# Mutating an antibody Fv against a thioredoxin-like protein

The target was a thioredoxin-like fold domain-containing protein from Anaeromyxobacter sp. PSR-1. The site comprised two helical stretches and the loop following the first, and the binder was an antibody Fv. All structures and changes in binding described here were computed, by a model that assessed predicted interfaces, and none was measured.

Target sequence: MPTIQVFGTGCAPCKTMLRNVETAVAELHLDLQVEQVTRVQKMLEAGITGTPTLMVNGEIKSVGRVLDVDAIKAILGASRAETSK

Starting Fv: VH: DVQLQESGPSLVKPSQTLSLTCSVTGDSVSKGQWSWIRKFPGNRLEYMGFVYQEGFTNYNPSLKSRISITRDTSKNQYYLDLNSVTTEDTATYYCANDRGDYWGQGTLVTVSA VL: DIVLTQSPATLSVTPGNSVSLSCRASQSVSYLLHWYQQKSHESPRLLIKYADTLESGIPSRFSGSGSGTDFTLSINSVETEDFGMYFCQQLGPGRYTFGGGTKLEIK

Predicted complex (target, then binder):
Amino acid sequence: MPTIQVFGTGCAPCKTMLRNVETAVAELHLDLQVEQVTRVQKMLEAGITGTPTLMVNGEIKSVGRVLDVDAIKAILGASRAETSK
Amino acid sequence: DVQLQESGPSLVKPSQTLSLTCSVTGDSVSKGQWSWIRKFPGNRLEYMGFVYQEGFTNYNPSLKSRISITRDTSKNQYYLDLNSVTTEDTATYYCANDRGDYWGQGTLVTVSA
Amino acid sequence: DIVLTQSPATLSVTPGNSVSLSCRASQSVSYLLHWYQQKSHESPRLLIKYADTLESGIPSRFSGSGSGTDFTLSINSVETEDFGMYFCQQLGPGRYTFGGGTKLEIK
Repeated sequence: MPTIQVFGTGCAPCKTMLRNVETAVAELHLDLQVEQVTRVQKMLEAGITGTPTLMVNGEIKSVGRVLDVDAIKAILGASRAETSK
Repeated sequence: DVQLQESGPSLVKPSQTLSLTCSVTGDSVSKGQWSWIRKFPGNRLEYMGFVYQEGFTNYNPSLKSRISITRDTSKNQYYLDLNSVTTEDTATYYCANDRGDYWGQGTLVTVSA
Repeated sequence: DIVLTQSPATLSVTPGNSVSLSCRASQSVSYLLHWYQQKSHESPRLLIKYADTLESGIPSRFSGSGSGTDFTLSINSVETEDFGMYFCQQLGPGRYTFGGGTKLEIK
């Protein structure tokens, strides 16, 4: 089961990143929900060093940046192709 | 400006494969998301699916066993193949980019014996 | 499948008046709803994306609102070029669906 996690809380960059990730998931017709991870303990356990962070299938894809929808779609599309092999 | 144009047969017999081509100018099919949509008699629209960069595809579950969407980046075209058609597949077929701001003119395909 | 119910099926309006078109989803689609216009013998044209975002090049008399299950397309001061069909489309996970449409016609 693919996992998509956005680490970060209520800061403006984190809110924007979460919306962009949700939009990318919708545009690729992925049948899953984006998990927002806001607890500091979970960020520490995952090795998160900055927010927002995008993690896909347990692999960190971006740290401390707000990606646009197209960049996130490229990341998700590549991850989906990899798992379909 | 991006332009899309559908081409293919206007009449297909039941049980055959419906094959359509979308020719794209002003943008590359190698990047982005390229879709097929159809409109049935009676104005009902159905999203059929798309192909995305690296060859990732997603299809409407109601069609997934019959549909294939592919592309040829050297010709800047992408394609719809719909297998085992019936008269229920009679519709106007549109190609579109996924942002939905550019659509082809549509091509009517009639499935009839 | 998520069913989109558009109402009214037909809406007659005198140019210059304002109208609202409804789209109701059978379950929540959050903000993931687009609005399209289709005039006779033309392809669909995207008007509003993600419930409330006006597509580039679409006149500002068009606006969208709503979230969850209830969505509205508003046309302030309808013009003669606005007559035609209007469809909503939801982008819920796994399946895009369209509403049955509202025909906007001259009164």

Binder residues are marked HC (heavy chain) or LC (light chain), and unmarked residues belong to the target. Numbering is sequential along each chain and follows no antibody scheme.

At the start, LC Tyr31, LC Leu32 and LC Tyr50 lay along the helix running from Arg19 to Leu28. HC Tyr47, HC Phe50, HC Asn58 and LC Tyr96 gathered around His29 in the loop. HC Tyr52 and HC Phe56 spanned Leu28 and the second helical stretch, where HC Gln33 hydrogen-bonded to Lys73 and HC Arg99 paired with Asp70.

1. Swapping in tyrosine in place of HC Phe56 and arginine in place of LC Tyr31 was predicted to leave a far weaker binder. In the parent, HC Phe56 rested on Leu28 and Arg80, while LC Tyr31 lay against Arg19 and hydrogen-bonded to Thr23. The mutant could not be placed reliably. Repulsion between the new arginine and Arg19 is plausible, but cannot be separated from the effect of the added hydroxyl.

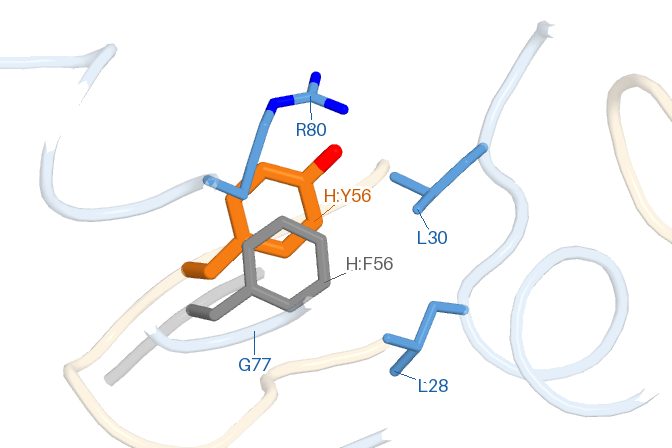
Tyrosine in place of HC Phe56, overlaid on the parent's pose near Leu28 and Arg80, with the old side chain gray, the new one orange and target residues blue. Here and below, any dashes link polar atoms that lie close in one sampled model; only those that persist from model to model count as bonds in the text.

2. Once histidine in place of LC Tyr50 and phenylalanine in place of LC Gly94 were introduced, predicted binding became weaker. The tyrosine had covered Thr23 and hydrogen-bonded to Glu27, whereas the smaller histidine only grazed them. LC Phe94 met Asp31 and LC Leu91 reached Glu27, apparently too little compensation.

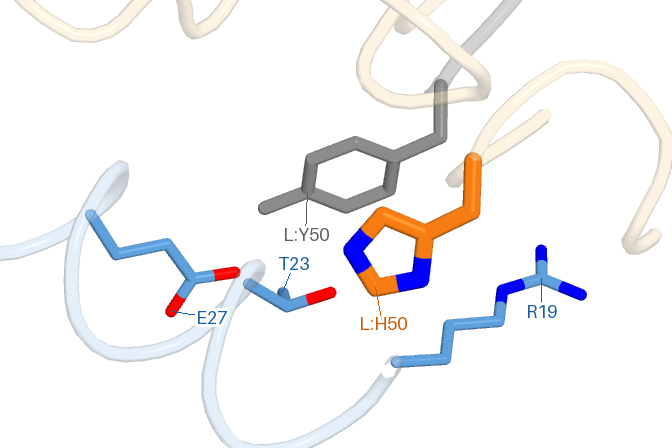
Histidine in place of LC Tyr50, beside Thr23 and Glu27.

3. Tryptophan in place of LC Tyr31 with serine in place of LC Tyr96, set against the parent, gave the mutant the advantage in predicted binding. The indole kept Arg19 and extended to Glu22, though the Thr23 hydrogen bond went. The serine gave up hydrogen bonds to His29 and the Ala26 and Glu27 backbone, and neither it nor HC Asn58 now packed against His29. LC Leu91, however, settled onto Ala26 and Glu27. Broader packing along the helix may have outweighed the losses, and this mutant became the parent.

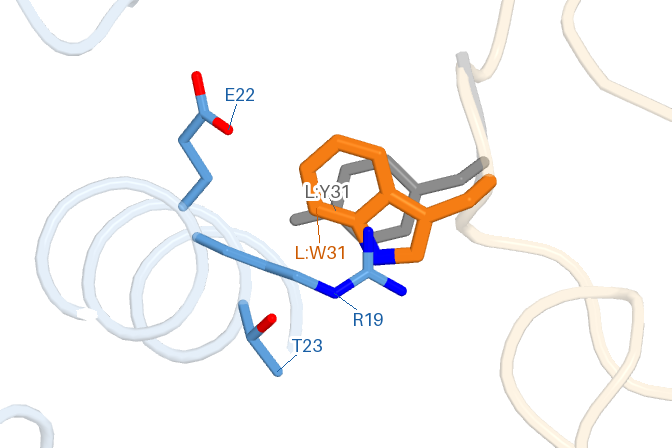
Tryptophan in place of LC Tyr31, beside Arg19, Glu22 and Thr23.

4. Given proline in place of LC Leu32 and isoleucine in place of LC Tyr50, the model expected greatly diminished binding. The old residues had covered Ala26 and Thr23 and bonded to Glu27, and no trustworthy pose emerged without them. Proline might distort CDR-L1, while isoleucine lacks both the reach and the hydroxyl of tyrosine.

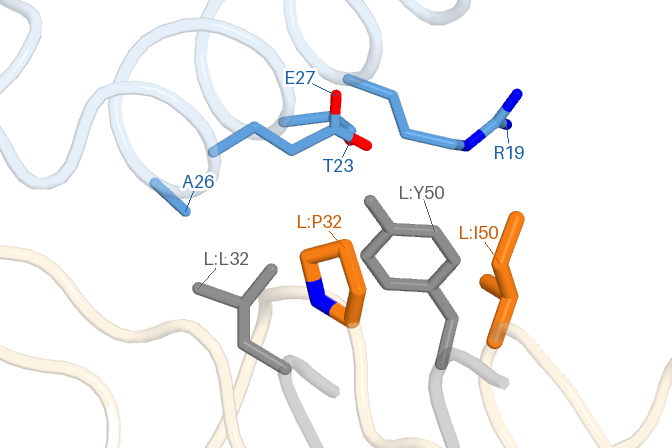
Proline in place of LC Leu32 and isoleucine in place of LC Tyr50, near Thr23, Ala26 and Glu27.

5. Modelling suggested that, with glutamate in place of HC Phe50 and glutamine in place of HC Asn58, the Fv lost much of its affinity. The ring had rested on Leu28 and His29, whose backbone the asparagine hydrogen-bonded. The mutant's placement was uncertain, but burying a carboxylate against leucine should be costly, and a longer amide could miss the backbone.

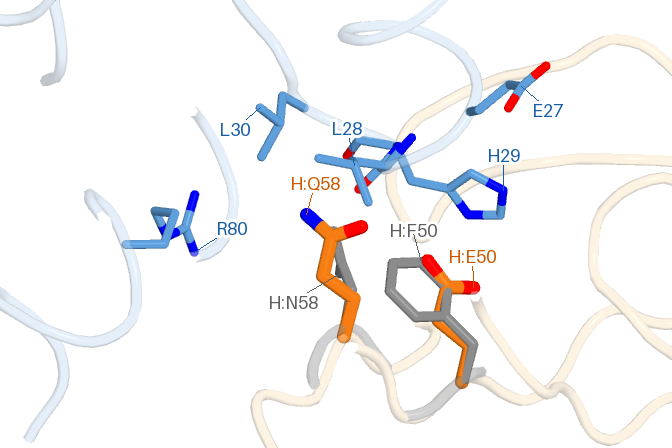
Glutamate in place of HC Phe50 and glutamine in place of HC Asn58, overlaid on the parent's pose near Leu28 and His29.

6. Putting asparagine in place of HC Phe50 and methionine in place of LC Tyr50 left a much weaker binder in the prediction. Each chain lost an aromatic ring, one from Leu28 and His29 and the other from Thr23 and Glu27. No dependable complex was found, and either loss could have been responsible.

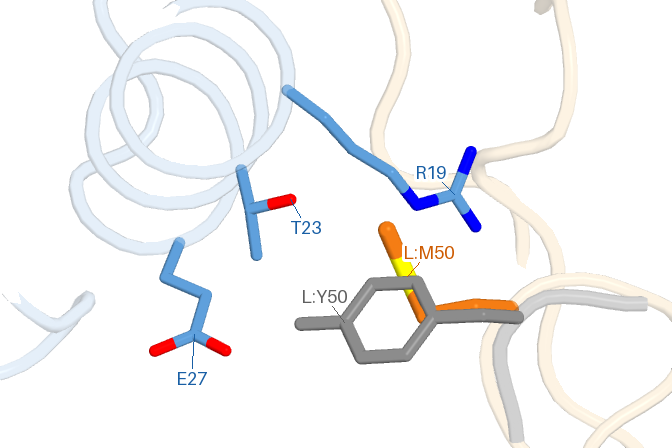
Methionine in place of LC Tyr50, overlaid on the parent's pose near Thr23 and Glu27.

7. With asparagine in place of LC Trp31 and alanine in place of LC Gly94, the modelled Fv became a weaker binder. It also sat differently. LC Asn31 met Ala78 instead of Arg19 and Glu22, and the alanine made no lasting contact where glycine had brushed the His29 loop. The indole may have helped hold the original orientation.

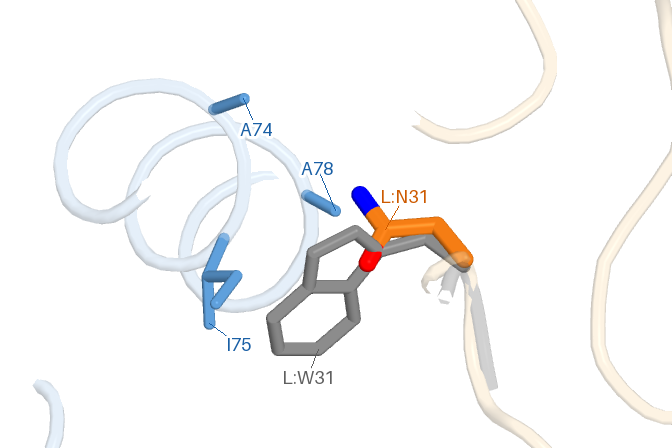
Asparagine in place of LC Trp31, near Ala74, Ile75 and Ala78, with the parent overlaid on the new pose.

8. Comparing lysine in place of LC Leu91 and arginine in place of LC Ser96 with the parent, computed binding favored the parent. The arginine reached His29 and the Glu27 backbone, HC Phe56 gained Leu30, and HC Asn58 again packed against His29. But the lysine scarcely met Ala26, where leucine had covered both it and Glu27. HC Tyr47 also lost His29, and HC Tyr52 its packing on Ala74 and Gly77, suggesting that the long cations disturbed the neighboring fit.

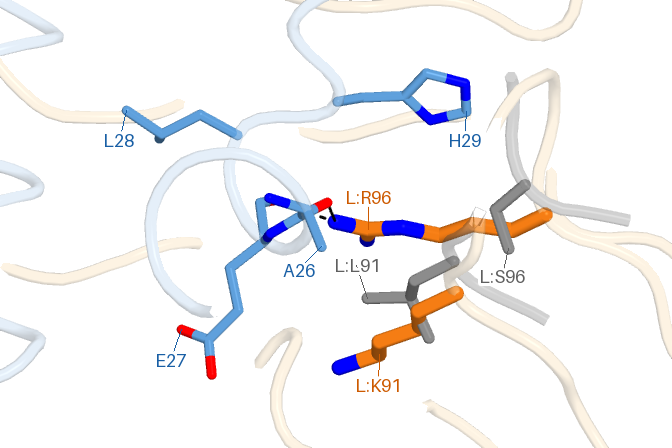
Lysine in place of LC Leu91 and arginine in place of LC Ser96, near Ala26, Glu27 and His29.

9. For asparagine in place of HC Gln33 and lysine in place of HC Arg99, the expected binding was sharply diminished. The glutamine had linked the Glu27 backbone to Lys73, and the arginine had formed a salt bridge with Asp70. Conservative as both mutations looked, the mutant found no convincing pose. Exact reach and hydrogen-bond geometry probably mattered here.

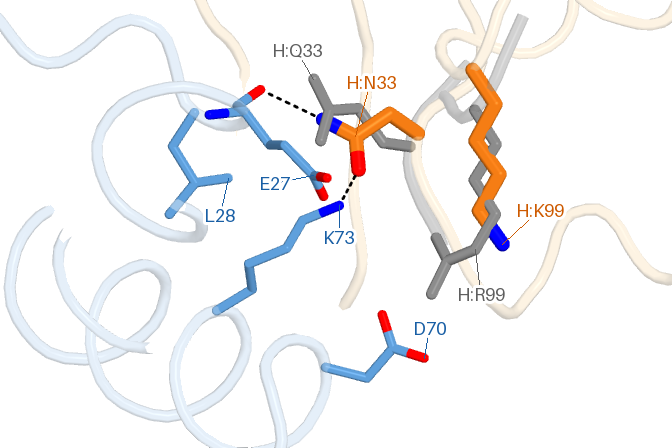
Asparagine in place of HC Gln33 and lysine in place of HC Arg99, near Glu27, Asp70 and Lys73.

10. The model indicated that, with tyrosine in place of LC Trp31 and serine in place of LC Leu91, the Fv lost a great deal of affinity. The restored tyrosine lay on Arg19 and hydrogen-bonded to it and Thr23, but missed Glu22, while the serine hardly reached Ala26 and Glu27. Surface hydrogen bonds, which compete with water, seemed a poor exchange for packing.

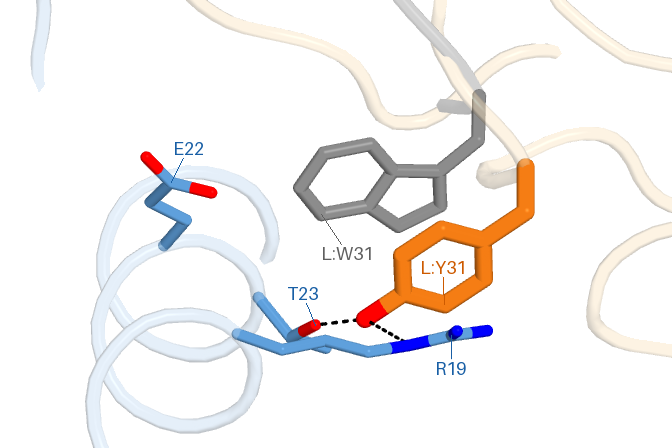
Tyrosine in place of LC Trp31, beside Arg19, Glu22 and Thr23.

11. Swapping in methionine in place of HC Phe56 and tryptophan in place of LC Tyr50 was predicted to make a stronger binder. Methionine preserved the contacts with Leu28 and Arg80. Tryptophan gave up the Glu27 hydrogen bond but spread across Thr23, Ala26 and Glu27; LC Trp31 gained Thr23, while LC Leu91 lost Glu27. Wider coverage of the helix is a likely explanation, although neither mutation was tested alone. Both were carried forward in the new parent.

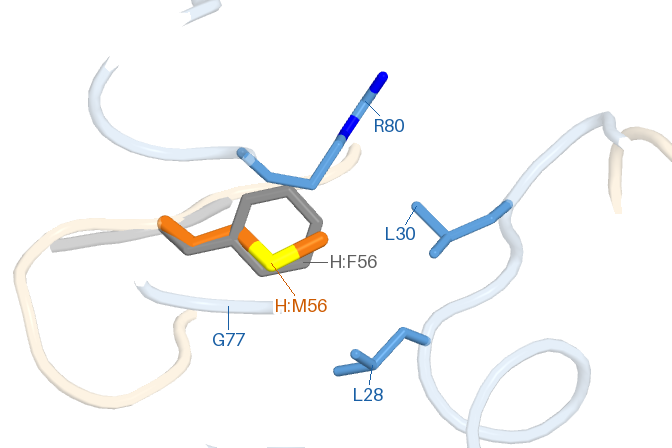
Methionine in place of HC Phe56, near Leu28 and Arg80.

12. Once methionine in place of HC Glu54 and glutamate in place of LC Trp31 were introduced, computed binding became far weaker. The pose changed, taking LC position 31 from Arg19, Glu22 and Thr23 to Ala74 and Ala78. HC position 54 stayed marginal, skimming Ala12 instead of Ala81. Losing the indole and bringing an acid toward Glu22 seems the likelier cause.

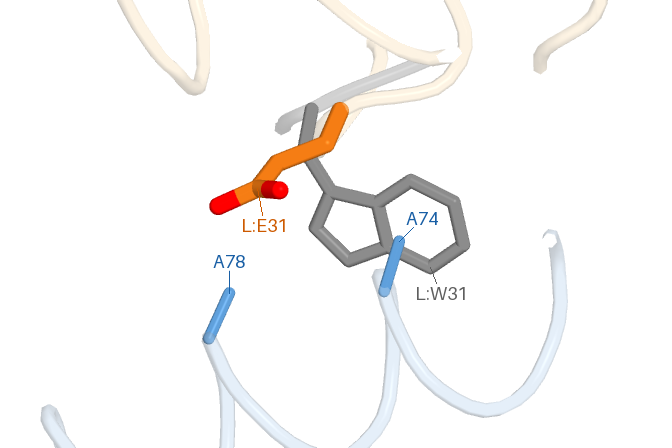
Glutamate in place of LC Trp31, near Ala74 and Ala78, with the parent overlaid on the new pose.

13. Glutamate in place of HC Arg99 with phenylalanine in place of LC Leu91, weighed against the parent, left the predicted advantage with the parent. The arginine had by now been lying against Glu27 and forming salt bridges with it and Asp70. Glutamate held no stable contact, presumably repelled by those acids. The phenylalanine kept Ala26 and added His29, which apparently did not make up the difference.

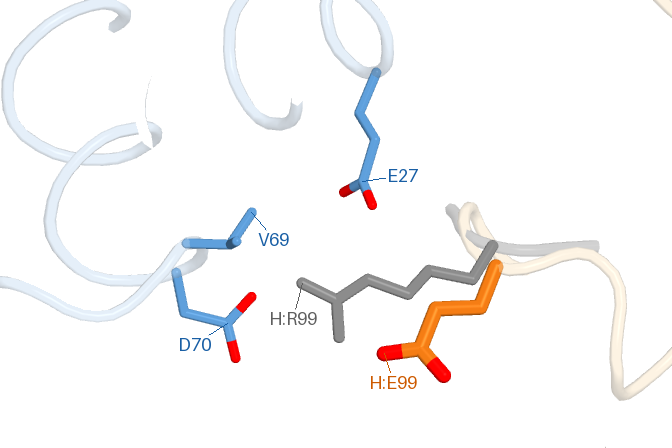
Glutamate in place of HC Arg99, near Glu27, Val69 and Asp70.

14. Given tyrosine in place of LC Leu91 and arginine in place of LC Gly94, the model expected severely diminished binding. The tyrosine extended from Ala26 to Glu27 and His29, and the arginine packed against Asp31, losing the backbone hydrogen bond that glycine had made to it. HC Asp98 lost a salt bridge to Lys73, along with its unfavorable approach to Glu27, and HC Arg99 stopped packing against Glu27. Extra bulk in CDR-L3 may have unsettled CDR-H3.

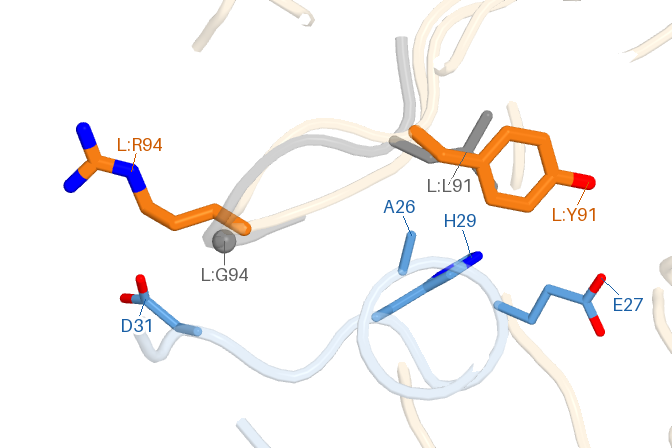
Tyrosine in place of LC Leu91 and arginine in place of LC Gly94, near Ala26, Glu27, His29 and Asp31.

15. Modelling suggested that, with serine in place of HC Glu54 and phenylalanine in place of LC Trp31, the Fv roughly retained its affinity. The phenyl ring held Arg19 and Glu22 but not Thr23, the serine merely brushed Gly77, and HC Met56 slipped off Leu28. A smaller aromatic face therefore seemed adequate in this setting. The parent was kept.

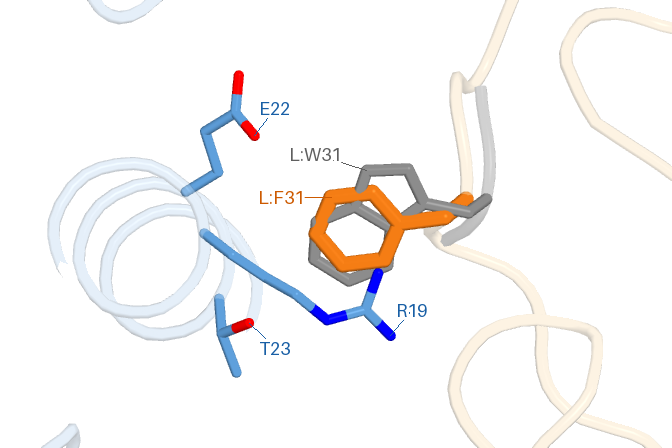
Phenylalanine in place of LC Trp31, beside Arg19, Glu22 and Thr23.

16. Putting lysine in place of HC Gln33 and aspartate in place of HC Arg99 left a far weaker predicted binder. The lysine kept the hydrogen bond to the Glu27 backbone but not the one to Lys73, a fellow cation. The aspartate exchanged the salt bridges for a negative charge close to Glu27, and HC Tyr52 lost its packing on Ala74. Both new charges appeared mismatched to their neighbors.

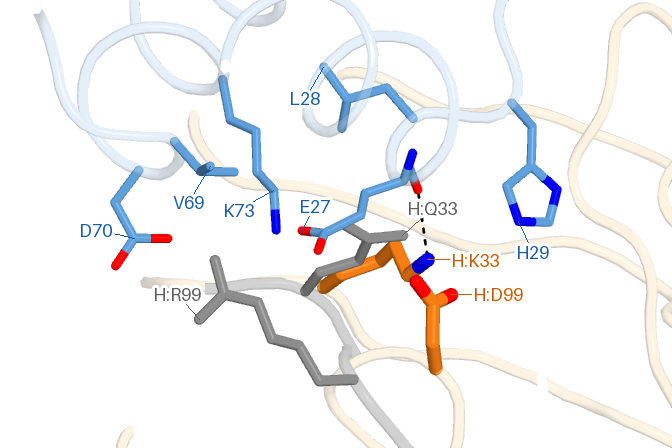
Lysine in place of HC Gln33 and aspartate in place of HC Arg99, near Glu27, Asp70 and Lys73.

17. Once lysine in place of HC Phe50 and tyrosine in place of LC Trp31 were introduced, modelled binding became much weaker. The parent's rings had covered Leu28 and His29, and Arg19, Glu22 and Thr23, respectively. With no reliable pose, there were no new contacts to explain the result. A charge against Leu28 is suspect, although the tyrosine may have contributed.

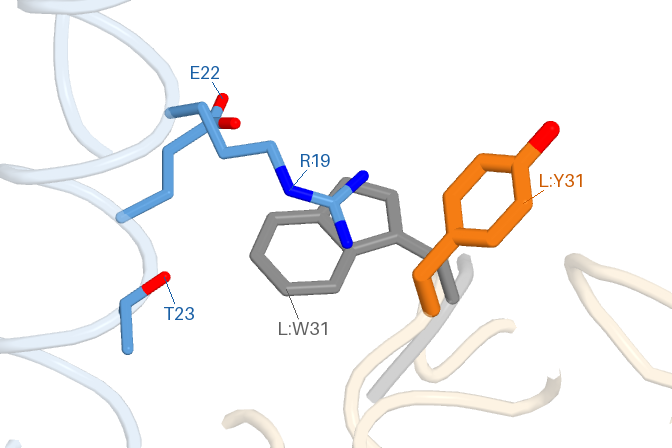
Tyrosine in place of LC Trp31, overlaid on the parent's pose near Arg19, Glu22 and Thr23.

The best design overall was mutant 11, carrying HC Met56, LC Trp31, LC Trp50 and LC Ser96. It was predicted to bind far better than the starting Fv, with moderate confidence in the modelled interface.

Final Fv: VH: DVQLQESGPSLVKPSQTLSLTCSVTGDSVSKGQWSWIRKFPGNRLEYMGFVYQEGMTNYNPSLKSRISITRDTSKNQYYLDLNSVTTEDTATYYCANDRGDYWGQGTLVTVSA VL: DIVLTQSPATLSVTPGNSVSLSCRASQSVSWLLHWYQQKSHESPRLLIKWADTLESGIPSRFSGSGSGTDFTLSINSVETEDFGMYFCQQLGPGRSTFGGGTKLEIK

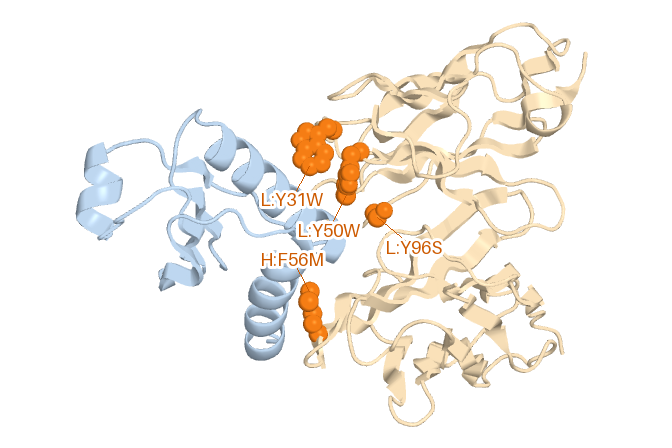
The whole final complex, with the target pale blue, the binder pale orange and the side chains that differ from the start as orange spheres.

Because mutations always came in pairs, the preferences at single positions remain inferences. Along the first helix, the predictions favored broad packing, even at the cost of hydrogen bonds: tryptophan or phenylalanine at LC 31 over Arg19 and Glu22, tryptophan at LC 50 over Thr23, Ala26 and Glu27, and leucines at LC 32 and LC 91 against Ala26. Near the loop, they favored small residues, with glycine at LC 94 and serine at LC 96.

On the heavy chain, they favored a largely hydrophobic cradle for Leu28 and His29, made of HC Phe50, methionine or phenylalanine at HC 56, and HC Tyr47 and HC Tyr52, which were never varied. The polar contacts worth keeping were those of HC Gln33 with the Glu27 backbone and Lys73, HC Asn58 with the Leu28 and His29 backbone, and HC Arg99 with Glu27 and Asp70. The predictions argued against polar or charged residues at HC 50, acids at HC 99, nonaromatic residues at LC 31, smaller side chains at LC 50, and added bulk or positive charge in CDR-L3.